A phenylalanine on one helix of the target, a DM2 domain-containing protein from Sphingomonas, is the landmark of this site, with side chains from two helices of a 75-residue minibinder gathered around its ring. The structures and binding effects described here are all computed, so read them as plausible estimates and not as measurements.

Target sequence: MARTAEKSGKGETAAAEKKTKATAKPAAKATGSARGGITAPVTPSADLAEIVGKADLPRSEVVKKVWEYIKKHDLQDAKDRRQINGDDKLQKIFGKPSVSMFEMNKHLSAHLTAKKD

Starting binder sequence: NPPKLSEKEVFKILYREALEVAKEVKEDYIEPIIPLIAYVVMKEYGYDPNNEEDQKIMEKIAERVIKLVKKKLSQ

Here is the predicted structure of the unmutated complex.
């Protein structure tokens, strides 16, 4: 039978979880960096600074200040509250008239730079 | 290039992170803050927000997480 040729290195050892647990540690580190990504300080562009200020601030604070601006100026779409209709200032950031709250973060990211040490 | 995690695995990570952040912010900020968390987390796990298909997956997962977080915190 040809079975004797190959099946020595098989998935049965994967049932032993000890080594799998050790190799999963890199994923835990990536999970930890998620929090650092929203608290890390960033520098807003001149256009974004008109909304959030010139000072460096955490990325989470940028989103909070933009949200406060959106609510203050009533920029949420009447039919879909998750769609944001930009005024003159926000359209400079979006590069188009309207974006969803989910899409907004890539546009904000283009107007943010990581703070240099 | 980081390896792309499955949607199921990314959802579990995002939900846990979103719950922790949501406990620390006022309710007014839950809706905008979770899309930010999704943006950061899913990029770390290989999703590209400039890829239209990936962006739709990111939106789908973030929307579900928003609903579950708001439900959990209302209990």
């Amino acid at each position: 039978m040809a079975r004797t040729a190959e099946k020595s290195g098989k998935g049965e050892t994967a049932a032993a979880e000890k080594k799998t647990k050790a190799t999963a540690k890199p994923a835990a580190k990536a999970t930890g960096s998620a929090r650092g990504g929203i608290t890390a300080p960033v520098t807003p562009s001149a256009d974004l600074a008109e909304i959030v200020g010139k000072a460096d601030l955490p990325r989470s604070e940028v989103v909070k200040k933009v949200w406060e601006y959106i609510k203050k100026h009533d920029l949420q779409d009447a039919k879909d509250r998750r769609q944001i209709n930009g005024d003159d200032k926000l359209q400079k950031i979006f590069g188009k008239p309207s974006v969803s709250m989910f899409e907004m973060n890539k546009h904000l990211s283009a107007h943010l730079t990581a703070k240099k040490d | 290039n980081p390896p792309k995690l499955s949607e199921k695995e990314v959802f579990k990570i995002l939900y846990r992170e979103a719950l922790e952040v949501a406990k620390e912010v006022k309710e007014d900020y839950i809706e905008p803050i979770i899309p930010l968390i999704a943006y950061v987390v899913m990029k770390e796990y290989g999703y590209d927000p400039n890829n239209e298909e990936d962006q739709k997956i990111m939106e789908k997962i973030a929307e579900r997480v928003i609903k579950l977080v708001k439900k959990k915190l209302s209990q």

That phenylalanine is the target's Phe102, and it faces the binder's second and third helices. The second helix also runs across the target's Ile38, Val63 and Trp67. Each design is compared with the parent sequence, meaning the best one so far, and replaces it only by improving on it.

Do E20D and I37M together compromise binding? Yes, predicted binding weakens. In the binder's first helix, the shorter Asp20 hardly reaches the target's Arg35, with which Glu20 forms a salt bridge. Met37 keeps the contact with the target's Ile38 and adds Ala34, but this apparently does not make up for the losses.

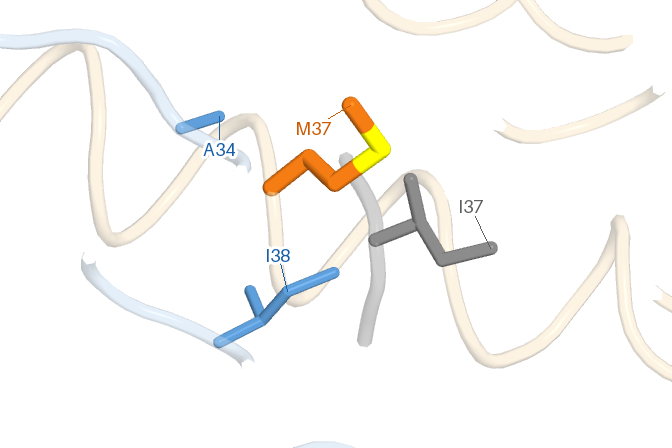
I37M beside the target's Ala34 and Ile38, with the old side chain gray, the new one orange and target residues blue. Each close-up shows one of several predicted models, with close polar atoms joined by dashes; the discussion ignores those that don't recur across predictions.

Is it true that A62R with E63K would leave binding unaffected? No, predicted binding drops sharply, and the binder cannot be placed reliably. In the parent's third helix, Ala62 touches the target's Phe102 and Glu63 pairs with its Arg82. Crowding of the ring and repulsion from the arginine are both plausible causes.

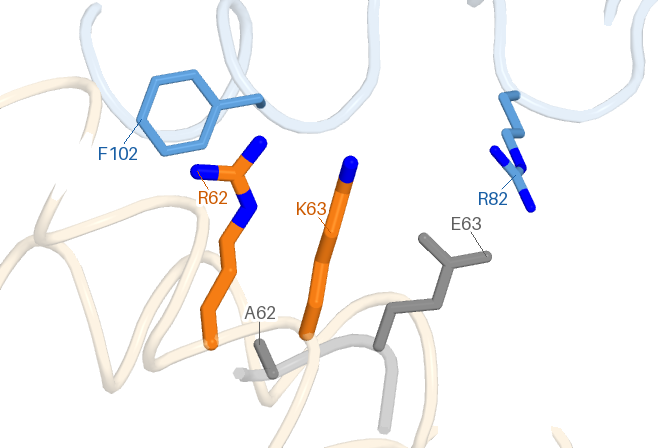
A62R and E63K with the target's Arg82 and Phe102.

Does the E59L variant bind more tightly than the parent sequence? No, it is predicted to bind far less tightly, with no dependable docked position. The binder's Glu59 lies against the target's Phe102, which might seem to invite leucine. This lone edit suggests that the glutamate's polar tip or unbranched stem matters more than added hydrophobicity.

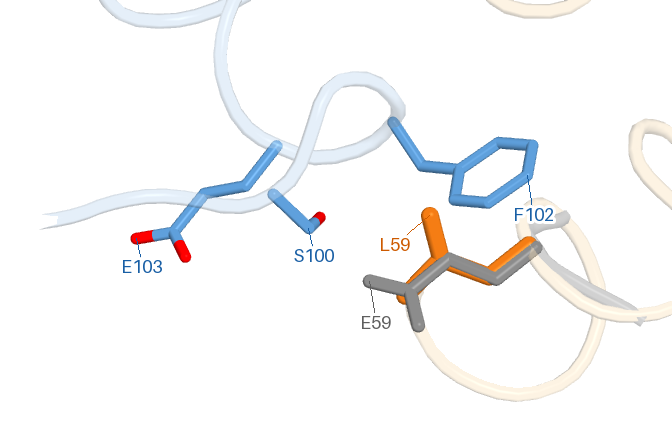
E59L, laid onto the parent's pose, with the target's Ser100, Phe102 and Glu103.

True or false: K43R with K67D changes binding very little. False; predicted binding improves. Binder position 43 makes no lasting contact either way. In the third helix, Asp67 gains a salt bridge to the target's Arg82 where lysine had no steady partner. That charge reversal is the likelier cause, and both edits carry forward.

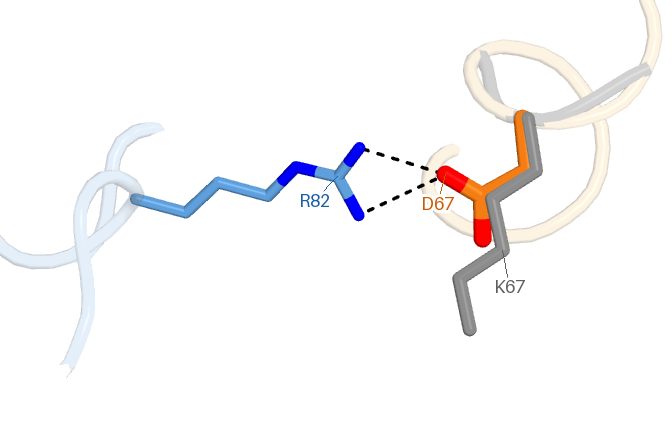
K67D near the target's Arg82, with the old binder laid onto the new pose.

Is binding preserved in the variant with E24D and L36V? No, it is predicted to fall a long way. Binder position 24 has no steady contact before or after. Leu36, in the middle of the second helix, nestles among the target's Ile38, Arg59, Ser60, Val63 and Asn105. Valine loses Ile38 and Ser60, so it seems too short for this pocket.

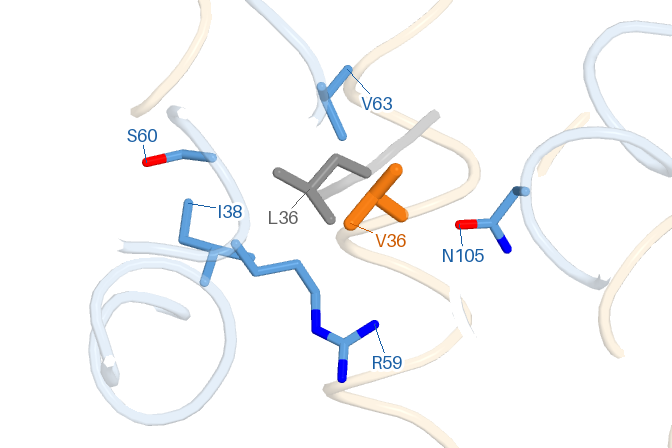
L36V among the target's Ile38, Arg59, Ser60, Val63 and Asn105.

Would a variant with L36K and D67P lose its grip? Yes, the modelled grip loosens greatly, leaving no trustworthy arrangement of the chains. Lysine would bring a positive charge into Leu36's pocket, near the target's Arg59. Proline removes the acid that pairs with the target's Arg82 and may kink the third helix. Either could be responsible.

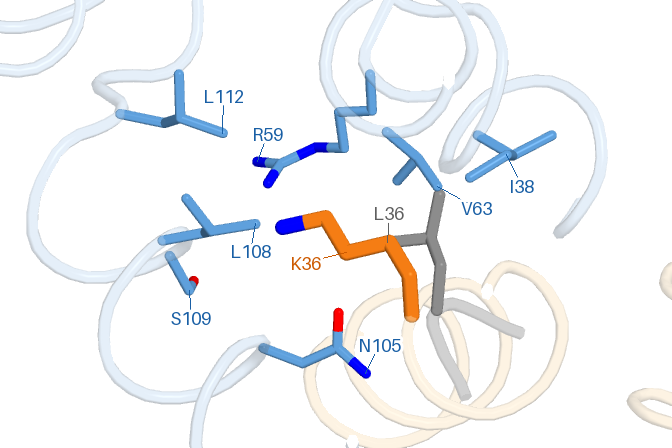
L36K with the target's Ile38, Arg59, Val63, Asn105 and their neighbors.

Tell me whether L36V with Q55V compromises binding. Yes, predicted binding suffers badly. Val36 again misses the target's Ile38 and Ser60, and Val55 gives up glutamine's faint contact around Phe102. The binder's Tyr39 also loses its hydrogen bond to the target's Ser109, as it does in the earlier valine design. The repetition points toward L36V, though that edit is never tested alone.

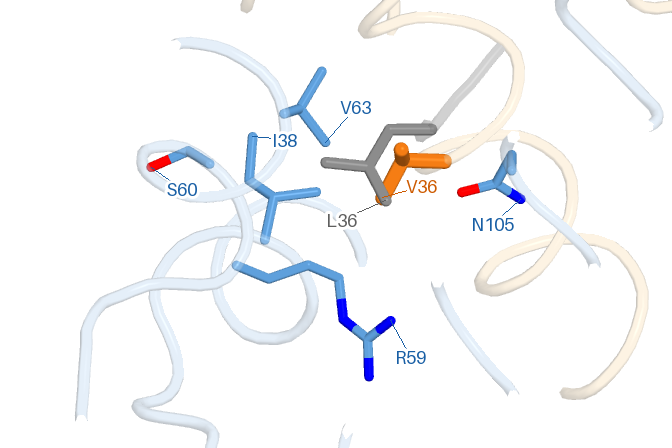
L36V with the target's Ile38, Arg59, Ser60, Val63 and Asn105.

Is it true that E17S with E31Y would leave binding as it is? No, it is expected to drop. Ser17, in the first helix, loses glutamate's hydrogen bond to the backbone of the target's Ala34. Tyr31, in the second, trades a salt bridge with the target's Arg82 for contact with Trp67 and Met101. The added aromatic surface seems a poor exchange for those polar links.

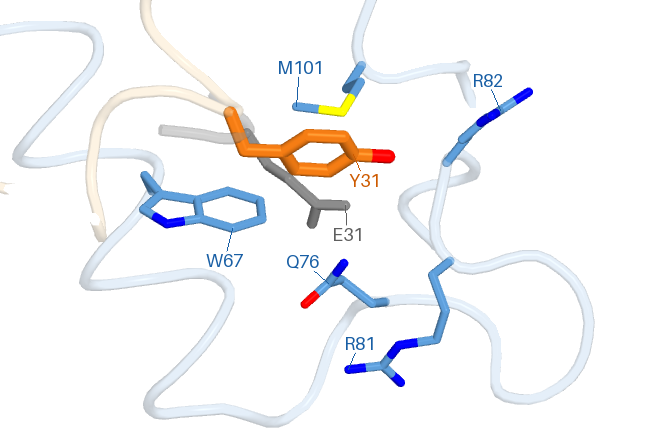
E31Y near the target's Trp67, Arg82 and Met101.

Does the variant with Y29A and E59D bind more tightly than the parent sequence? No, far less tightly by prediction, and its placement is uncertain. Alanine removes the binder's Tyr29 ring, which lies along the target's Lys64, Trp67 and Glu68 and hydrogen-bonds to that glutamate. Asp59 keeps the charge beside the target's Phe102 but shortens its reach. Both may contribute.

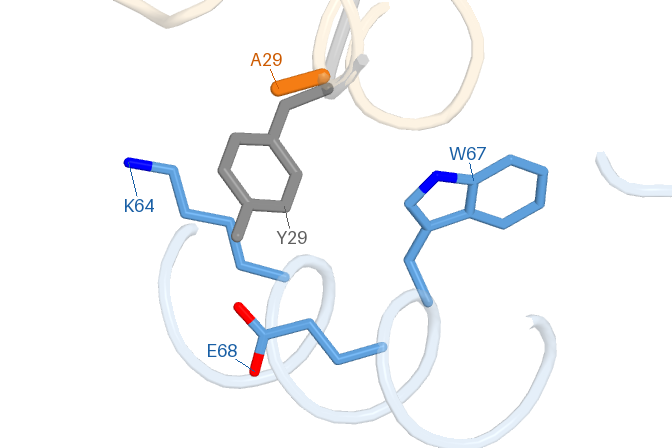
Y29A, laid onto the parent's pose, with the target's Lys64, Trp67 and Glu68.

True or false: D28G with V40M makes little difference to binding. False; computed binding deteriorates severely. The binder's Asp28 makes a backbone hydrogen bond with the target's Trp67, whereas Gly28 only grazes Lys71 and may loosen the start of the second helix. Met40 extends valine's contact with the target's Gly37 to Ala34 and Arg59, but a wider reach does not rescue the design.

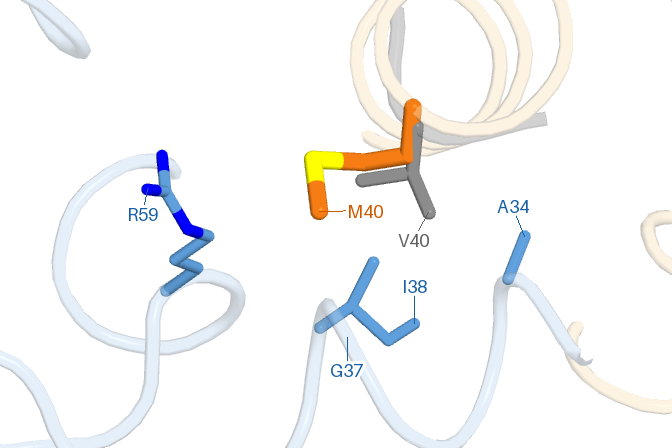
V40M with the target's Ala34, Gly37, Ile38 and Arg59.

Does binding hold up with L36N and E63Y? No, the prediction is reduced binding. Asn36 hydrogen-bonds to the target's Asn105 but lets go of Ile38, Arg59 and Ser60. Tyr63 swaps the salt bridge with the target's Arg82 for packing and hydrogen bonds to the backbone of Met101 and Phe102. These new bonds may soften the cost of an underfilled pocket.

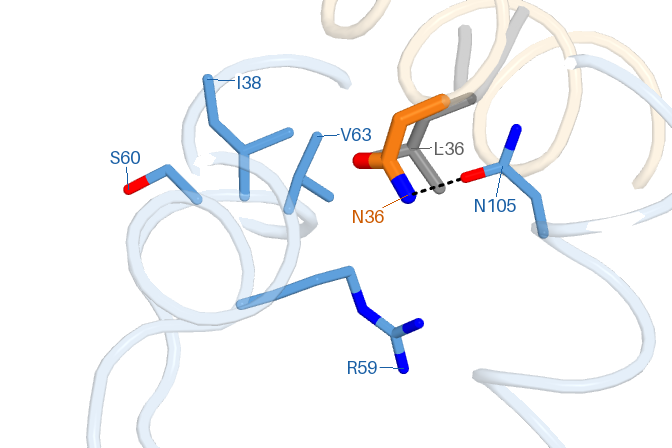
L36N among the target's Ile38, Arg59, Ser60, Val63 and Asn105.

If V25N and Y29H were made, would the binder lose grip? Yes, its grip is expected to loosen. Asn25, in a binder loop, gains a hydrogen bond to the target's Lys64. His29 still touches that lysine but loses tyrosine's contacts with Trp67 and Glu68, suggesting that the smaller ring cannot span the patch.

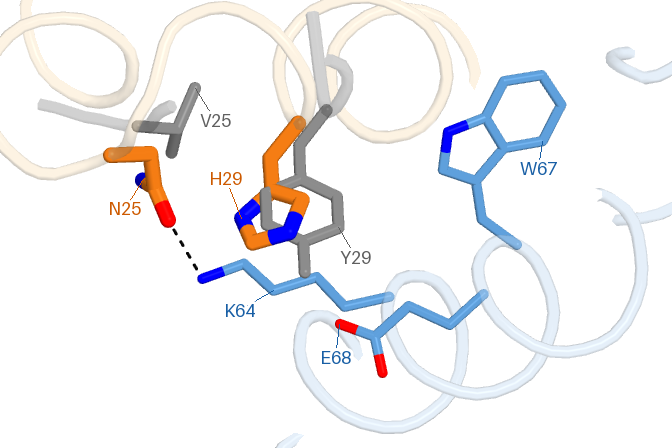
Y29H and V25N with the target's Lys64, Trp67 and Glu68.

Tell me whether P2M with A62N compromises binding. It doesn't; predicted binding strengthens, and both edits join the parent sequence. Binder position 2 stays off the interface, while Asn62 touches the target's Phe102 as alanine does. A new backbone hydrogen bond links the binder's Pro35 to the target's Asn105, and other contacts shift, hinting at a better seating without identifying its cause.

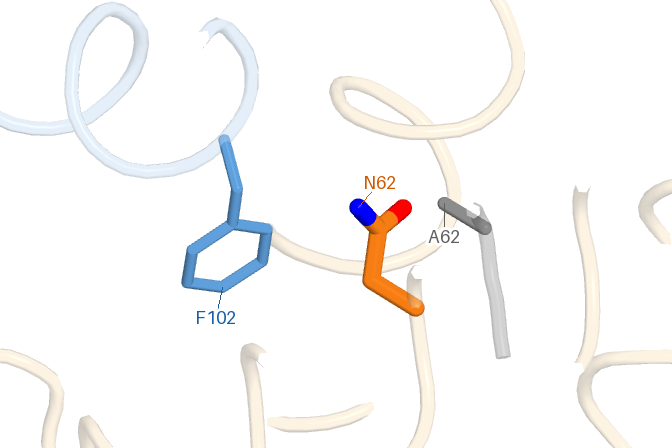
A62N beside the target's Phe102.

Is it true that P35A would leave binding unaffected? No, predicted binding rises, and the edit is kept. Ala35 retains the contact with the target's Met101 and the backbone hydrogen bond with Asn105, though it leaves Phe102. The binder's Glu24 gains a salt bridge to the target's Arg35, while Glu63 loses its own to Arg82. Removing a proline may let the second helix settle more comfortably.

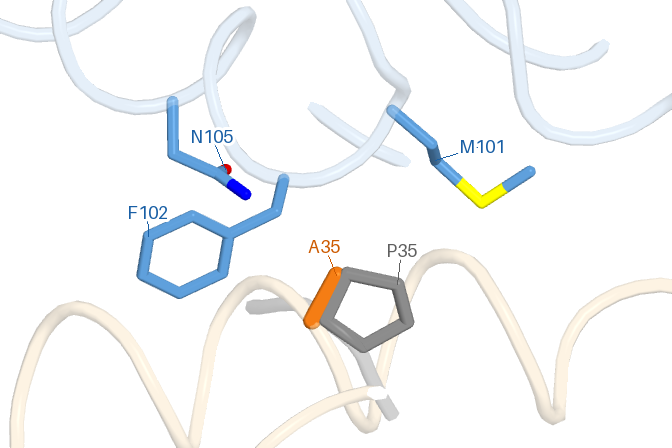
P35A with the target's Met101, Phe102 and Asn105.

Does the variant with Y45K and Q55M bind more tightly than the parent sequence? Yes, it is modelled as tighter, and both edits carry forward. Binder position 45 has no steady contact in either form. Glutamine at 55 by now rests on the target's Phe102, and methionine covers Glu103 as well. Its flexible, nonpolar chain probably suits the ring, although the two edits are not separated.

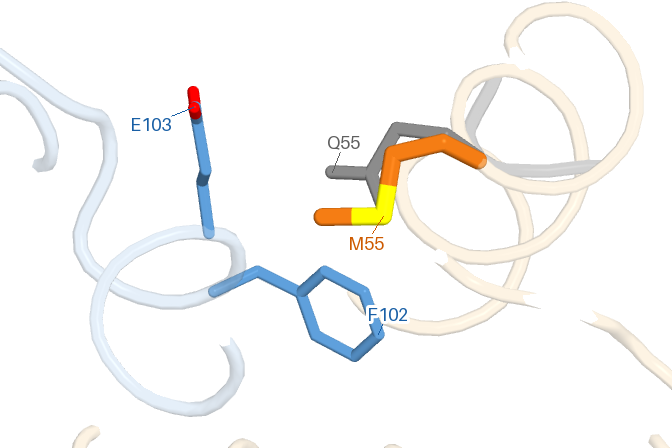
Q55M with the target's Phe102 and Glu103.

True or false: E24F with D67N changes binding very little. True, predicted binding is about the same, so the parent sequence stays. Phe24 forfeits the salt bridge to the target's Arg35, and Asn67 holds the target's Arg82 by a hydrogen bond instead of a charge pair. The binder's Glu63 renews its salt bridge to Arg82, which may compensate.

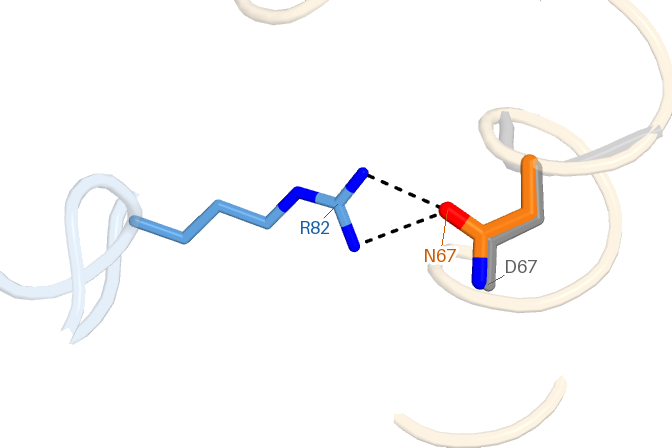
D67N near the target's Arg82, with the old binder laid onto the new pose.

Is binding preserved with A38E and E44K? No, the computed binding is reduced. Binder position 44 remains out of steady contact, and Glu38 meets the target's Phe102 more fully than alanine does. However, the binder's Met42 leaves that ring, Glu31 loses the target's Arg82, and Glu59 sits near the like-charged Glu103 of the target. The larger, charged residue may disturb its neighbors.

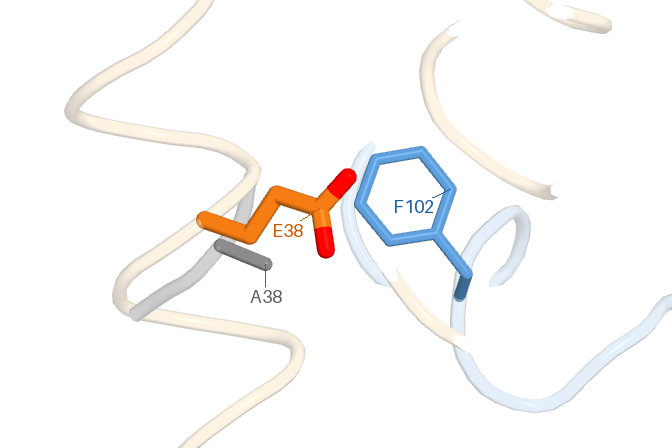
A38E beside the target's Phe102.

Would A38M with Y39S cost the binder its grip? Yes, a looser hold is predicted. Met38 gains contact with the target's Phe102, but Ser39 only brushes a surface where tyrosine lies firmly against Phe102, Asn105 and Lys106. The missing aromatic ring is the likelier problem.

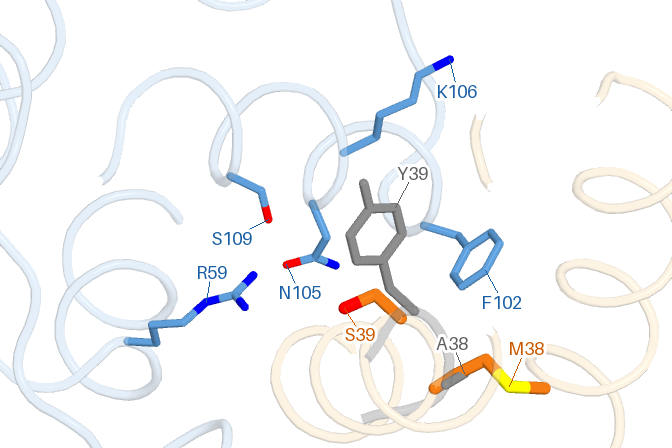
Y39S and A38M with the target's Arg59, Phe102, Asn105, Lys106 and Ser109.

Tell me whether L36I with Y39R compromises binding. Yes, predicted binding falls steeply. Ile36 keeps only Val63 and Asn105 from leucine's pocket on the target, so matching size with different branching appears insufficient. Arg39 still meets the target's Asn105 and Lys106 but leaves Phe102, and it brings a positive charge beside the lysine.

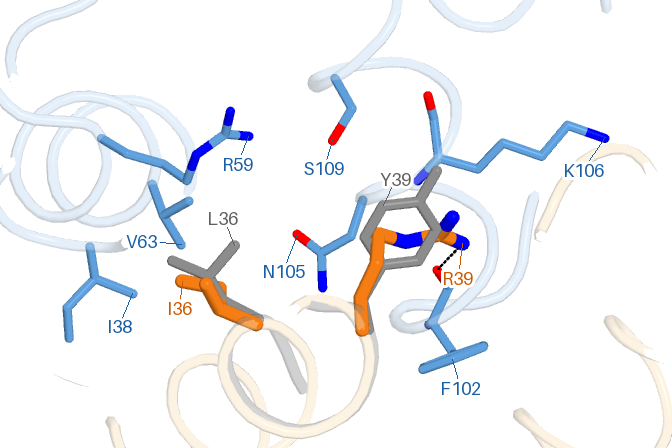
L36I and Y39R with the target's Ile38, Val63, Phe102, Asn105, Lys106 and their neighbors.

The best design overall carries P2M, P35A, K43R, Y45K, Q55M, A62N and K67D. It is predicted to bind far better than the starting binder, through a confidently modelled interface.

Final binder sequence: NMPKLSEKEVFKILYREALEVAKEVKEDYIEPIIALIAYVVMREKGYDPNNEEDMKIMEKINERVIDLVKKKLSQ

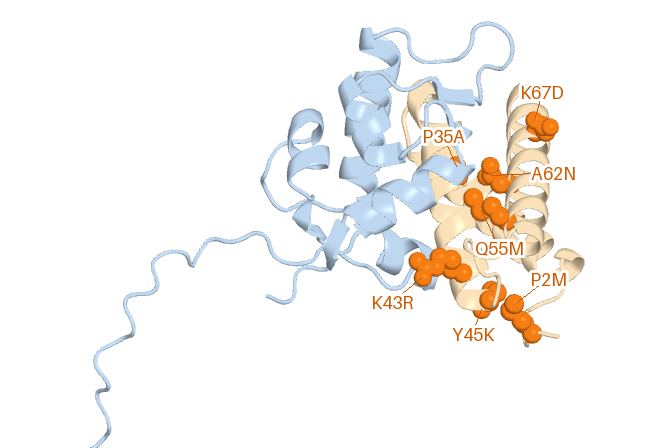
The final complex, with the target pale blue, the binder pale orange and side chains that differ from the start as orange spheres.

The predictions favor a binder whose second helix carries leucine at 36, filling the pocket between the target's Ile38 and Val63. Every design replacing it with valine, isoleucine, asparagine or lysine fares worse, though each includes a second edit. They also favor tyrosine at 29 along the target's Trp67 and Glu68, tyrosine at 39 across its Phe102, Asn105 and Lys106, and alanine over proline at 35.

Around the target's Phe102, the preferred binder has methionine at 55, asparagine at 62 and glutamate at 59, which in the final model also hydrogen-bonds to the target's Ser100. Binder position 38 seems best left small. The target's Arg82 is best met with acidic or polar partners, such as Glu31 and aspartate or asparagine at 67, while Asp28 secures the edge by the target's Trp67 and Lys71. The predictions argue against positive charges facing Arg82, leucine at 59, glycine or proline introduced into the contact helices, and giving up either tyrosine to gain contact elsewhere.